# Editing a nanobody against a DUF1493 family protein

The target is a DUF1493 family protein from Bacteroidota: MEKEFNELKLFLSEFWSYNITKIKEEYSLDDLGMYGDDKRDFLKAFFEKFDIDSEDMNYEKFCEPEIFNPLSFIFKKMKNEKIKIPINHLVSVIKKRKWFDPT

The starting nanobody, numbered sequentially along its chain: QVQLQESGGGLVQPGGSLRLSCAASGDTDIINSIGWYRQSPGKQRELVATIDLFRKTNHVYSVKGRFTISRENAKNAWYLQMNSLKPEDTGVYYCHAVLLLERESWGQGTQVTVSS

The two are predicted to dock like this:
């Protein structure tokens, strides 16, 4: 568990200039500021980096359409309708090497 | 907590340029994205441009090609370069930060006036 979490934190820091000491397993990708196409691009890079079978991934369950105004009522409503992906779920996906939806 | 301070506003002629600055202080390593918003008298505050954690920029159509949002290499300052200014760009410009855990912070605003 901690090994895969540390590997994921290192990946996050290589992908972004992000302070990995602030990342906790219970945070979601939304908490880290990933929305829309950024979230989709991250997940694709994540599947490639960790050699994850992504056959069962349905991005529309998790990723908002591209909307530029983060304060708009419509964007905030769309975020509430999407399933959140916690960091600890991604750790579980790394261990399994296959995508499965978070509970 | 994160505090934001805007500067660089002022009076300028149509066709002129201004560069707005947003300086962040406090716990600045939790800033996920920065946006510039503006508010004209009698109107709602509207988005102008954003730059996110991945340095992806977005500009609203009315300013695209004229305004450019950017980030200082030292990470604690952001800029809005405003070129080819028009009277309709007049308003109070606010720096806005989206922080870790989707919290937010606003600056106090800086006045931009484009007038002959």
């Amino acid at each position: 568990m901690e090994k895969e979490f540390n590997e994921l934190k290192l990946f996050l820091s290589e992908f972004w200039s992000y302070n990995i000491t602030k990342i906790k397993e219970e945070y979601s990708l939304d908490d880290l500021g990933m929305y829309g196409d950024d979230k989709r691009d991250f997940l694709k890079a994540f599947f490639e980096k960790f050699d994850i079978d992504s056959e069962d991934m349905n991005y529309e369950k998790f990723c908002e359409p591209e909307i530029f105004n983060p304060l708009s009522f419509i964007f905030k409503k769309m975020k509430n309708e999407k399933i959140k992906i916690p960091i600890n779920h991604l750790v579980s996906v790394i261990k399994k090497r296959k995508w499965f939806d978070p509970t | 907590q994160v505090q934001l301070q805007e500067s660089g506003g002022g009076l300028v002629q149509p066709g002129g340029s201004l560069r707005l600055s947003c300086a962040a202080s406090g716990d600045t390593d939790i800033i996920n994205s920065i946006g510039w918003y503006r508010q004209s008298p009698g109107k709602q505050r509207e988005l102008v441009a954003t730059i996110d954690l991945f340095r992806k920029t977005n500009h609203v159509y009315s300013v695209k090609g004229r305004f450019t949002i950017s980030r200082e290499n030292a990470k604690n300052a952001w800029y809005l370069q405003m070129n080819s200014l028009k009277p309709e760009d007049t308003g109070v410009y606010y720096c806005h930060a989206v922080l870790l855990l989707e919290r937010e912070s606003w600056g106090q605003g800086t006045q931009v006036t484009v007038s002959s």

All structures and binding outcomes here are computed predictions, not measurements.

## Variant 1

Asp52Leu/Phe54Lys, both in CDR2, appears to boost predicted binding. Leu52 removes a negative charge beside target Asp38. Lys54 gives up phenylalanine's contacts with target Phe15 and Asp38, but lies along Trp16, Ser17 and Tyr18, hydrogen bonding to Ser17. Binder Arg55 takes over the salt bridge to target Asp38 from binder Lys56 and adds one to target Asp41. Better charge matching and the new hydrogen bonds probably both help. These edits are carried forward.

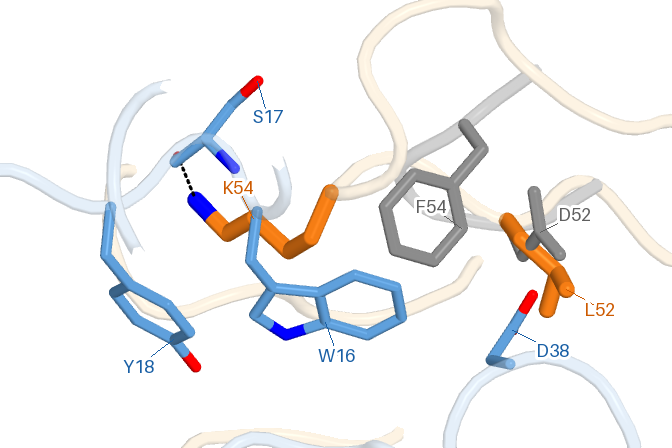
Asp52Leu/Phe54Lys beside target Trp16, Ser17, Tyr18 and Asp38, with old side chains gray, new ones orange and target residues blue. Dashes in these pictures mark polar contacts in a single prediction; the discussion ignores those that don't recur across predictions.

## Variant 2

Lys56Tyr/Val98Leu/Glu102Ala is predicted to bind far less favorably than the best design so far. No reliable pose emerges. Lys56 in CDR2 only grazed the target and Val98 in CDR3 made no steady contact, whereas Glu102 hydrogen bonded to target Tyr35 and formed a salt bridge with Lys79. Alanine can do neither, making it the main suspect.

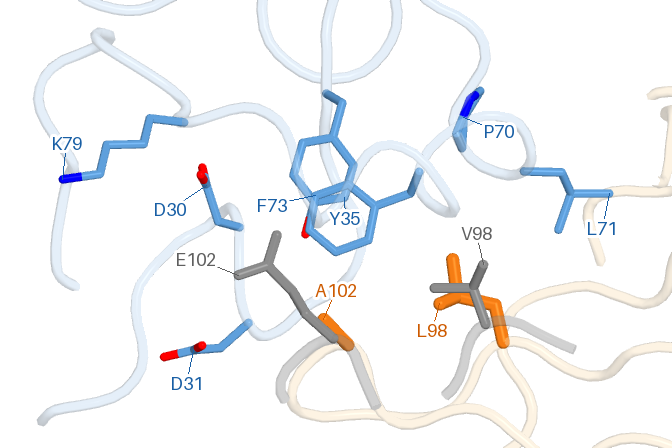
Val98Leu and Glu102Ala with target Asp30, Tyr35 and Lys79.

## Variant 3

For predicted binding, Ile30Val/Asn32Leu/Leu100Tyr is a large step backward. In CDR1, the shorter Val30 loses target Lys22, and Leu32 cannot make asparagine's hydrogen bond to target Tyr18. In CDR3, Tyr100 keeps leucine's contacts and also reaches target Lys22. The pose shifts, however, and framework Tyr37 and Leu47 lose their contacts with target Leu71 and Asn69.

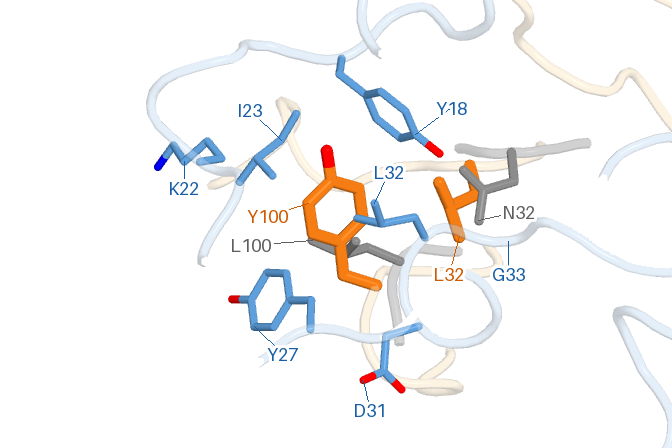
Asn32Leu and Leu100Tyr near target Tyr18, Lys22, Tyr27 and Leu32.

## Variant 4

Asp27Gly/Leu52Phe/Arg55Asp is predicted to strongly disfavor complex formation. The model cannot place this binder with confidence. Gly27 removes CDR1's salt bridge to target Lys22, Phe52 adds bulk to CDR2, and Asp55 puts a negative charge where arginine paired with target Asp38 and Asp41. Repulsion is a plausible cause, though no edit is isolated.

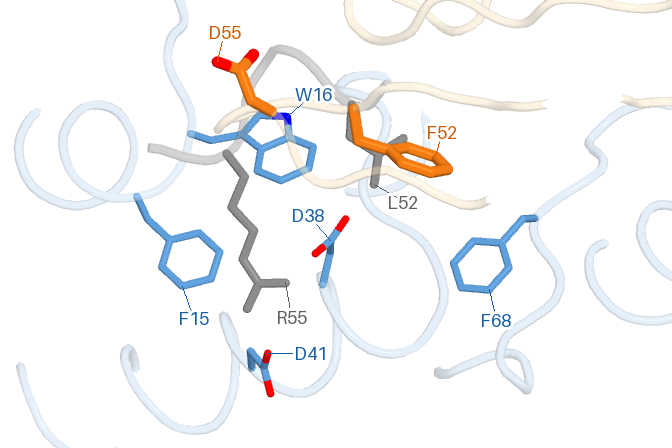
Leu52Phe and Arg55Asp laid onto the earlier pose, near target Trp16, Asp38 and Asp41.

## Variant 5

Asn32Ile/Thr50Ile/Lys54Met appears to severely compromise predicted binding. Ile32 trades a hydrogen bond to target Tyr18 for nonpolar contacts, and Ile50 in CDR2 reaches target Pro70. Met54 rests against target Phe15 and Trp16 without lysine's bonds to Ser17, while binder Arg55 loses both salt bridges. The added hydrophobic contact seems a poor exchange for these polar interactions.

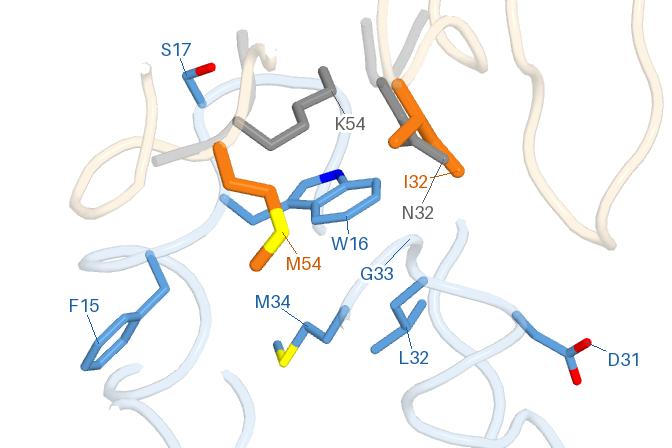
Asn32Ile and Lys54Met with target Phe15, Trp16, Ser17 and Leu32.

## Variant 6

The CDR3 pair His96Tyr/Glu102Asp is computed to bind less favorably than the best design so far. Tyr96 sits more firmly against target Leu71. Asp102 keeps the bonds to target Tyr35 and Lys79 but no longer nestles against Asp30 and Tyr35. Glutamate's extra methylene may matter, although the tyrosine could also be responsible.

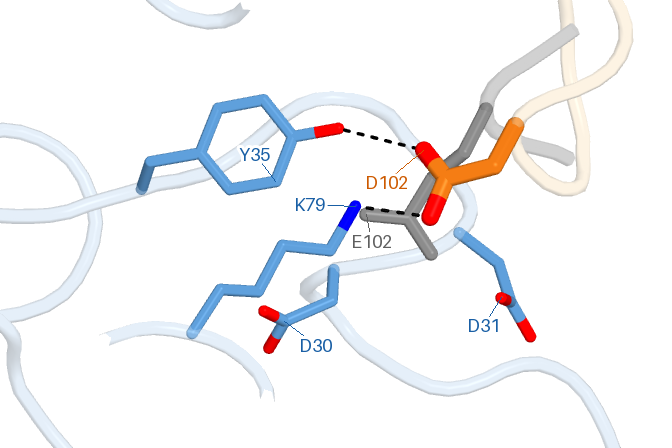
Glu102Asp among target Asp30, Asp31, Tyr35 and Lys79.

## Variant 7

In predicted binding, Lys54Arg/Val98Leu improves on the best design so far. Arg54 retains the contacts with target Trp16 and Tyr18 and most of the hydrogen bonding to Ser17, while Leu98 just reaches target Tyr35. Binder Asn32 gains a hydrogen bond to the backbone of target Leu32, and binder Arg55 now meets target Phe15. These small changes do not reveal which edit helps, and both are kept.

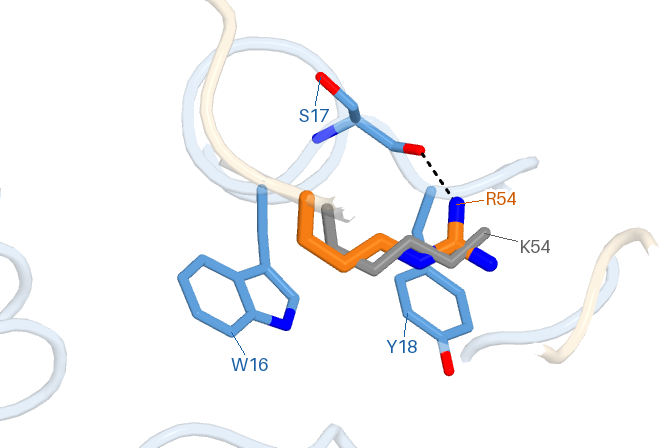
Lys54Arg beside target Trp16, Ser17 and Tyr18.

## Variant 8

Leu98Arg/Leu101Ile, in CDR3, is expected to weigh heavily against complex formation. Arg98 lies against target Tyr35 and Pro70, and Ile101 preserves leucine's contacts with target Tyr27 and Asp31, including the backbone hydrogen bond. The losses appear elsewhere: binder Ile30 leaves target Lys22, and binder Asn32 and Arg54 each lose a hydrogen bond. The local contacts do not explain the drop.

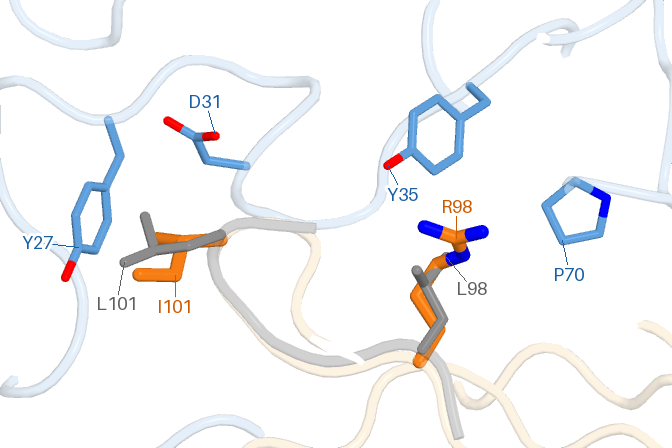
Leu98Arg and Leu101Ile with target Tyr27, Asp31, Tyr35 and Pro70.

## Variant 9

Leu52Ile/Arg54Tyr appears to weaken predicted binding. Ile52 loses leucine's contact with target Trp16. Tyr54 hydrogen bonds to target Asp38 and, through its backbone, to Ser17, but gives up Tyr18 and the side-chain bond to Ser17's backbone. Either the branching at 52 or the loss of a flexible, basic side chain at 54 could be responsible.

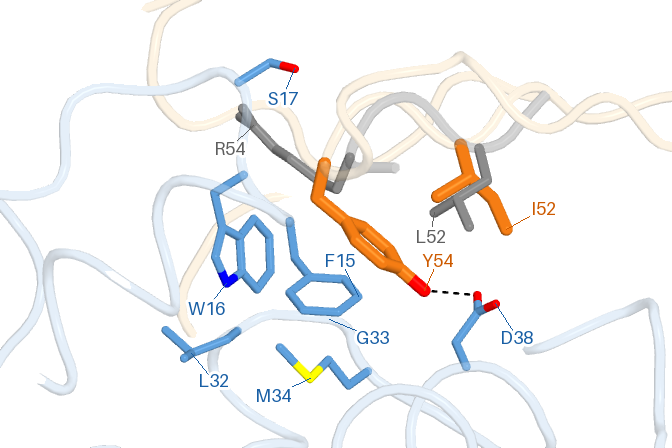
Leu52Ile and Arg54Tyr near target Trp16, Ser17, Gly33 and Asp38.

## Variant 10

Modelled against the target, Ile30Gly/Glu102Leu binds far less favorably than the best design so far. Its placement is uncertain. Glycine has no side chain to lay against target Lys22, and leucine cannot replace glutamate's bonds to target Tyr35 and Lys79, so CDR1 and CDR3 probably each lose an anchor.

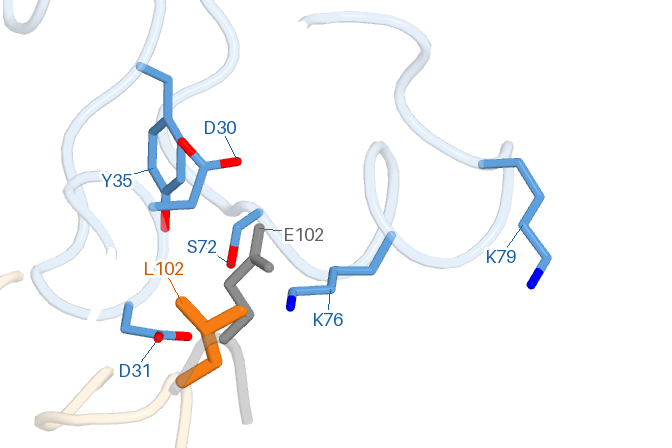
Glu102Leu near target Asp30, Tyr35 and Lys79.

## Variant 11

Ile30Met/Asn32Asp is a major setback for predicted binding. Met30 leaves target Lys22, and Asp32 loses asparagine's hydrogen bonds to target Tyr18 and the Leu32 backbone. Aspartate lacks the amide donor that a backbone carbonyl needs, which may contribute. The pose shifts, and CDR2 loses its bonds to target Ser17 and its salt bridge to Asp38.

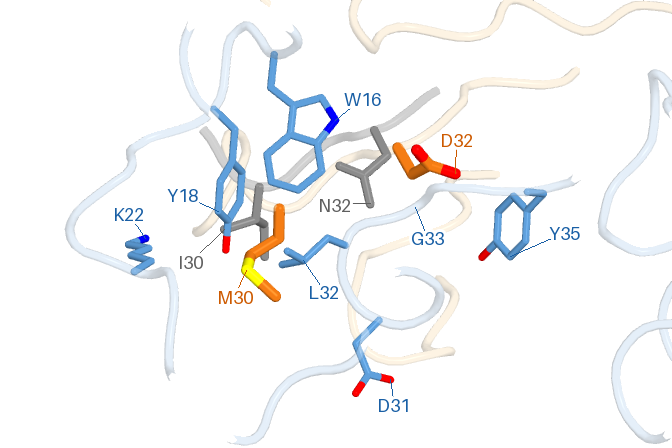
Ile30Met/Asn32Asp near target Tyr18, Lys22, Leu32 and Gly33.

## Variant 12

Asp27Met/Leu101Pro likely works strongly against complex formation in the model. No dependable pose is found. Met27 cannot form the salt bridge to target Lys22. Proline lacks a backbone NH and restricts the loop, so it may disrupt the backbone hydrogen bond between binder residue 101 and target Asp31.

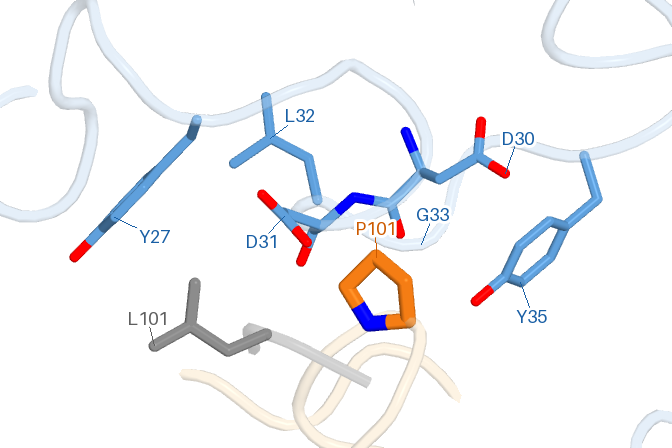
Leu101Pro laid onto the earlier pose, beside target Tyr27 and Asp31.

## Variant 13

Leu98Gln/Leu99Ala/Glu102Leu, all in CDR3, appears to reduce predicted binding sharply. Positions 98 and 99 touch the target lightly at most, before and after. Leu102 rests on target Asp31 without glutamate's bonds to Tyr35 and Lys79, and binder Asn32 loses its hydrogen bonds too. Removing a negative charge near target Asp30 and Asp31 apparently does not compensate.

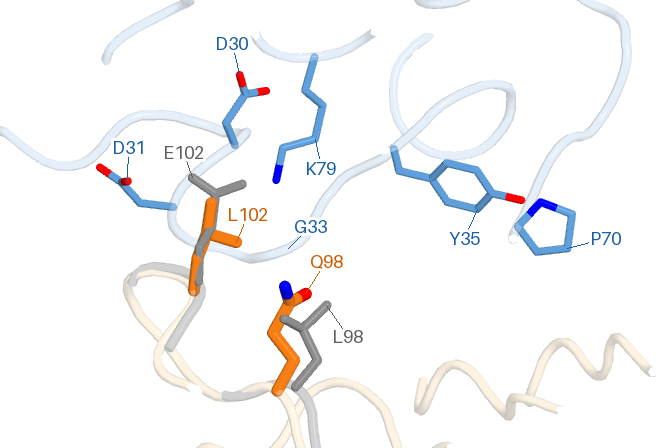
Leu98Gln and Glu102Leu with target Asp31, Gly33, Tyr35 and Lys79.

## Variant 14

Leu52Val/Leu99Arg is predicted to bind less favorably than the best design so far. The shorter Val52 only brushes target Trp16, and Arg99 finds no steady partner. Binder Arg54 exchanges its hydrogen bonds to target Ser17 for a salt bridge with Asp38. As with isoleucine, a beta-branched residue at 52 may support this loop less well than leucine.

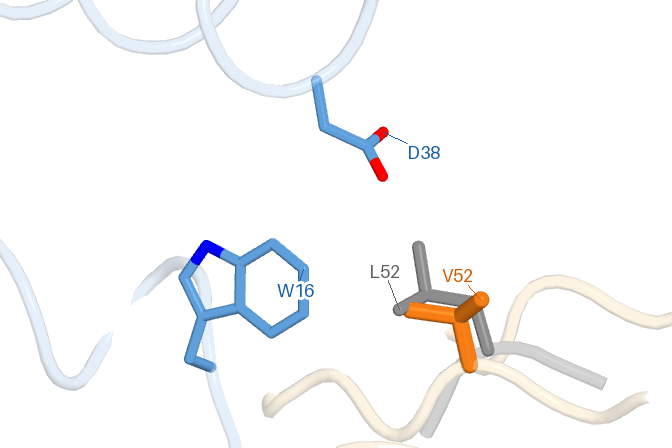
Leu52Val between target Trp16 and Asp38.

## Variant 15

For predicted binding, the CDR2 set Arg54Lys/Lys56Tyr/Thr57Pro is a step forward. Lys54 restores the backbone-to-backbone hydrogen bond with target Ser17. Binder Ile30 gains a backbone hydrogen bond to target Tyr18 and binder Arg55 settles against target Asp41, although binder Asn32 loses its bond to target Leu32. Neither Tyr56 nor Pro57 makes steady contact, so any contribution is probably indirect, perhaps through loop shape. All three are carried forward.

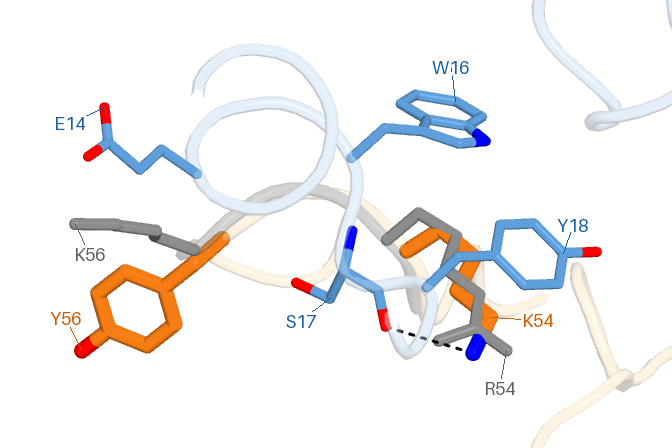
Arg54Lys and Lys56Tyr near target Glu14, Trp16, Ser17 and Tyr18.

## Variant 16

Leu100Asp/Glu104Asp is predicted to greatly disfavor complex formation. The binder finds no convincing placement. Glu104 in CDR3 only skimmed target Leu71, but Leu100 sat against target Tyr18, Tyr27 and Leu32. Putting a carboxylate in that hydrophobic patch is the likelier problem.

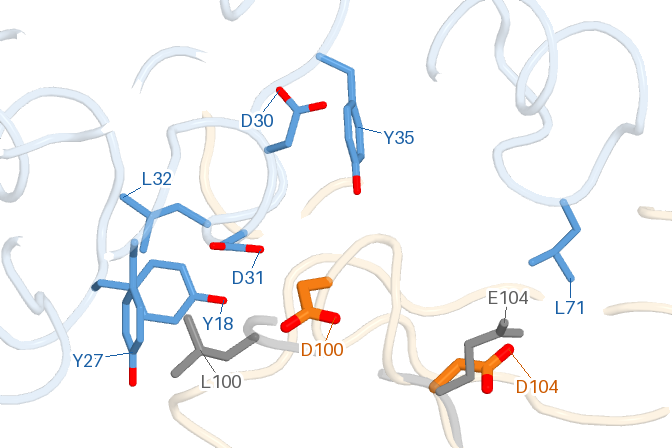
Leu100Asp/Glu104Asp laid onto the earlier pose, with target Tyr18, Tyr27, Leu32 and Leu71.

## Variant 17

Asp29Asn/Leu101Ile appears to badly compromise predicted binding. Both edits look conservative, yet no trustworthy pose results. Asp29 in CDR1 lightly touched target Ser17 through Asn19 and Lys22, and its charge may have complemented that lysine. Ile101 also featured in variant 8, hinting that beta branching is unwelcome there, but it is never tested alone.

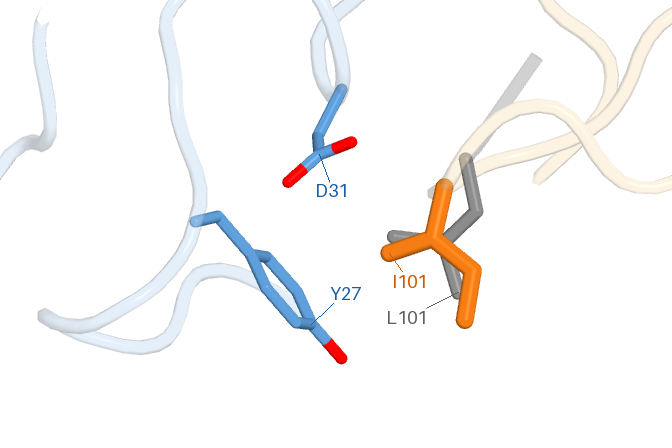
Leu101Ile beside target Tyr27 and Asp31.

## Variant 18

In the modelled complex, Asp29Ser/Asn32Leu/Lys54Met binds far less favorably than the best design so far. Ser29 remains peripheral, and binder Leu32 meets target Tyr18 and Leu32. Met54 keeps contact with target Trp16 and Tyr18 but loses every hydrogen bond to Ser17, while binder Ile30 and Leu100 lose interactions with that tyrosine. As in variant 5, nonpolar contacts seem unable to replace the polar ones.

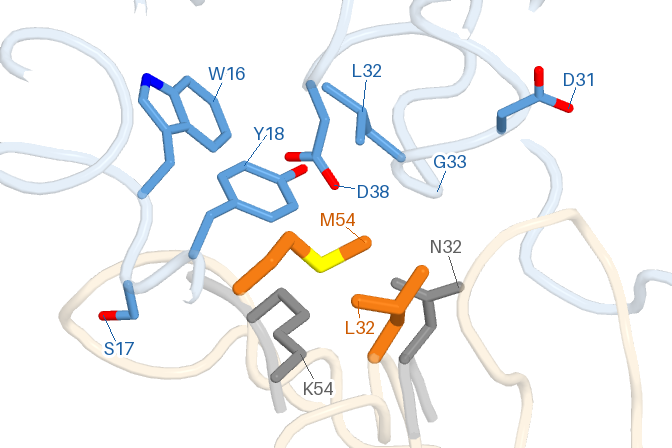
Asn32Leu and Lys54Met with target Trp16, Ser17, Tyr18 and Leu32.

## The final design

The best design overall is variant 15, which carries Asp52Leu/Phe54Lys/Lys56Tyr/Thr57Pro/Val98Leu. It is predicted to bind far better than the start, with a confidently modelled interface.

Its sequence is: QVQLQESGGGLVQPGGSLRLSCAASGDTDIINSIGWYRQSPGKQRELVATILLKRYPNHVYSVKGRFTISRENAKNAWYLQMNSLKPEDTGVYYCHALLLLERESWGQGTQVTVSS

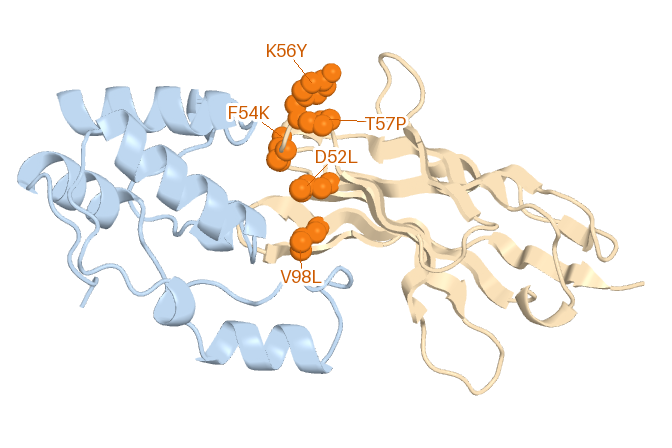
The final complex, with the target pale blue, the binder pale orange and side chains that differ from the start as orange spheres.

## What this target wants

Since every variant combines edits, preferences at single positions are inferences. In CDR2, the predictions favor leucine at 52 against target Trp16, lysine or arginine at 54 hydrogen bonding to target Ser17, and Arg55 pairing with target Asp38 and Asp41.

In CDR3, they favor Leu100 on the target's Tyr18, Tyr27 and Leu32 patch, Leu101 with its backbone bond to target Asp31, and Glu102 reaching target Tyr35 and Lys79. In CDR1, they favor Asp27 and Ile30 at target Lys22, with a neutral, polar asparagine at 32. Framework Tyr37, Leu47, Tyr61 and Trp106, together with His96, cover the target's loop from Phe68 to Leu71.

The predictions argue against acidic residues facing target Asp38 or the hydrophobic patch, nonpolar replacements at binder positions 32, 54 and 102, beta branching at 52, and isoleucine or proline at 101.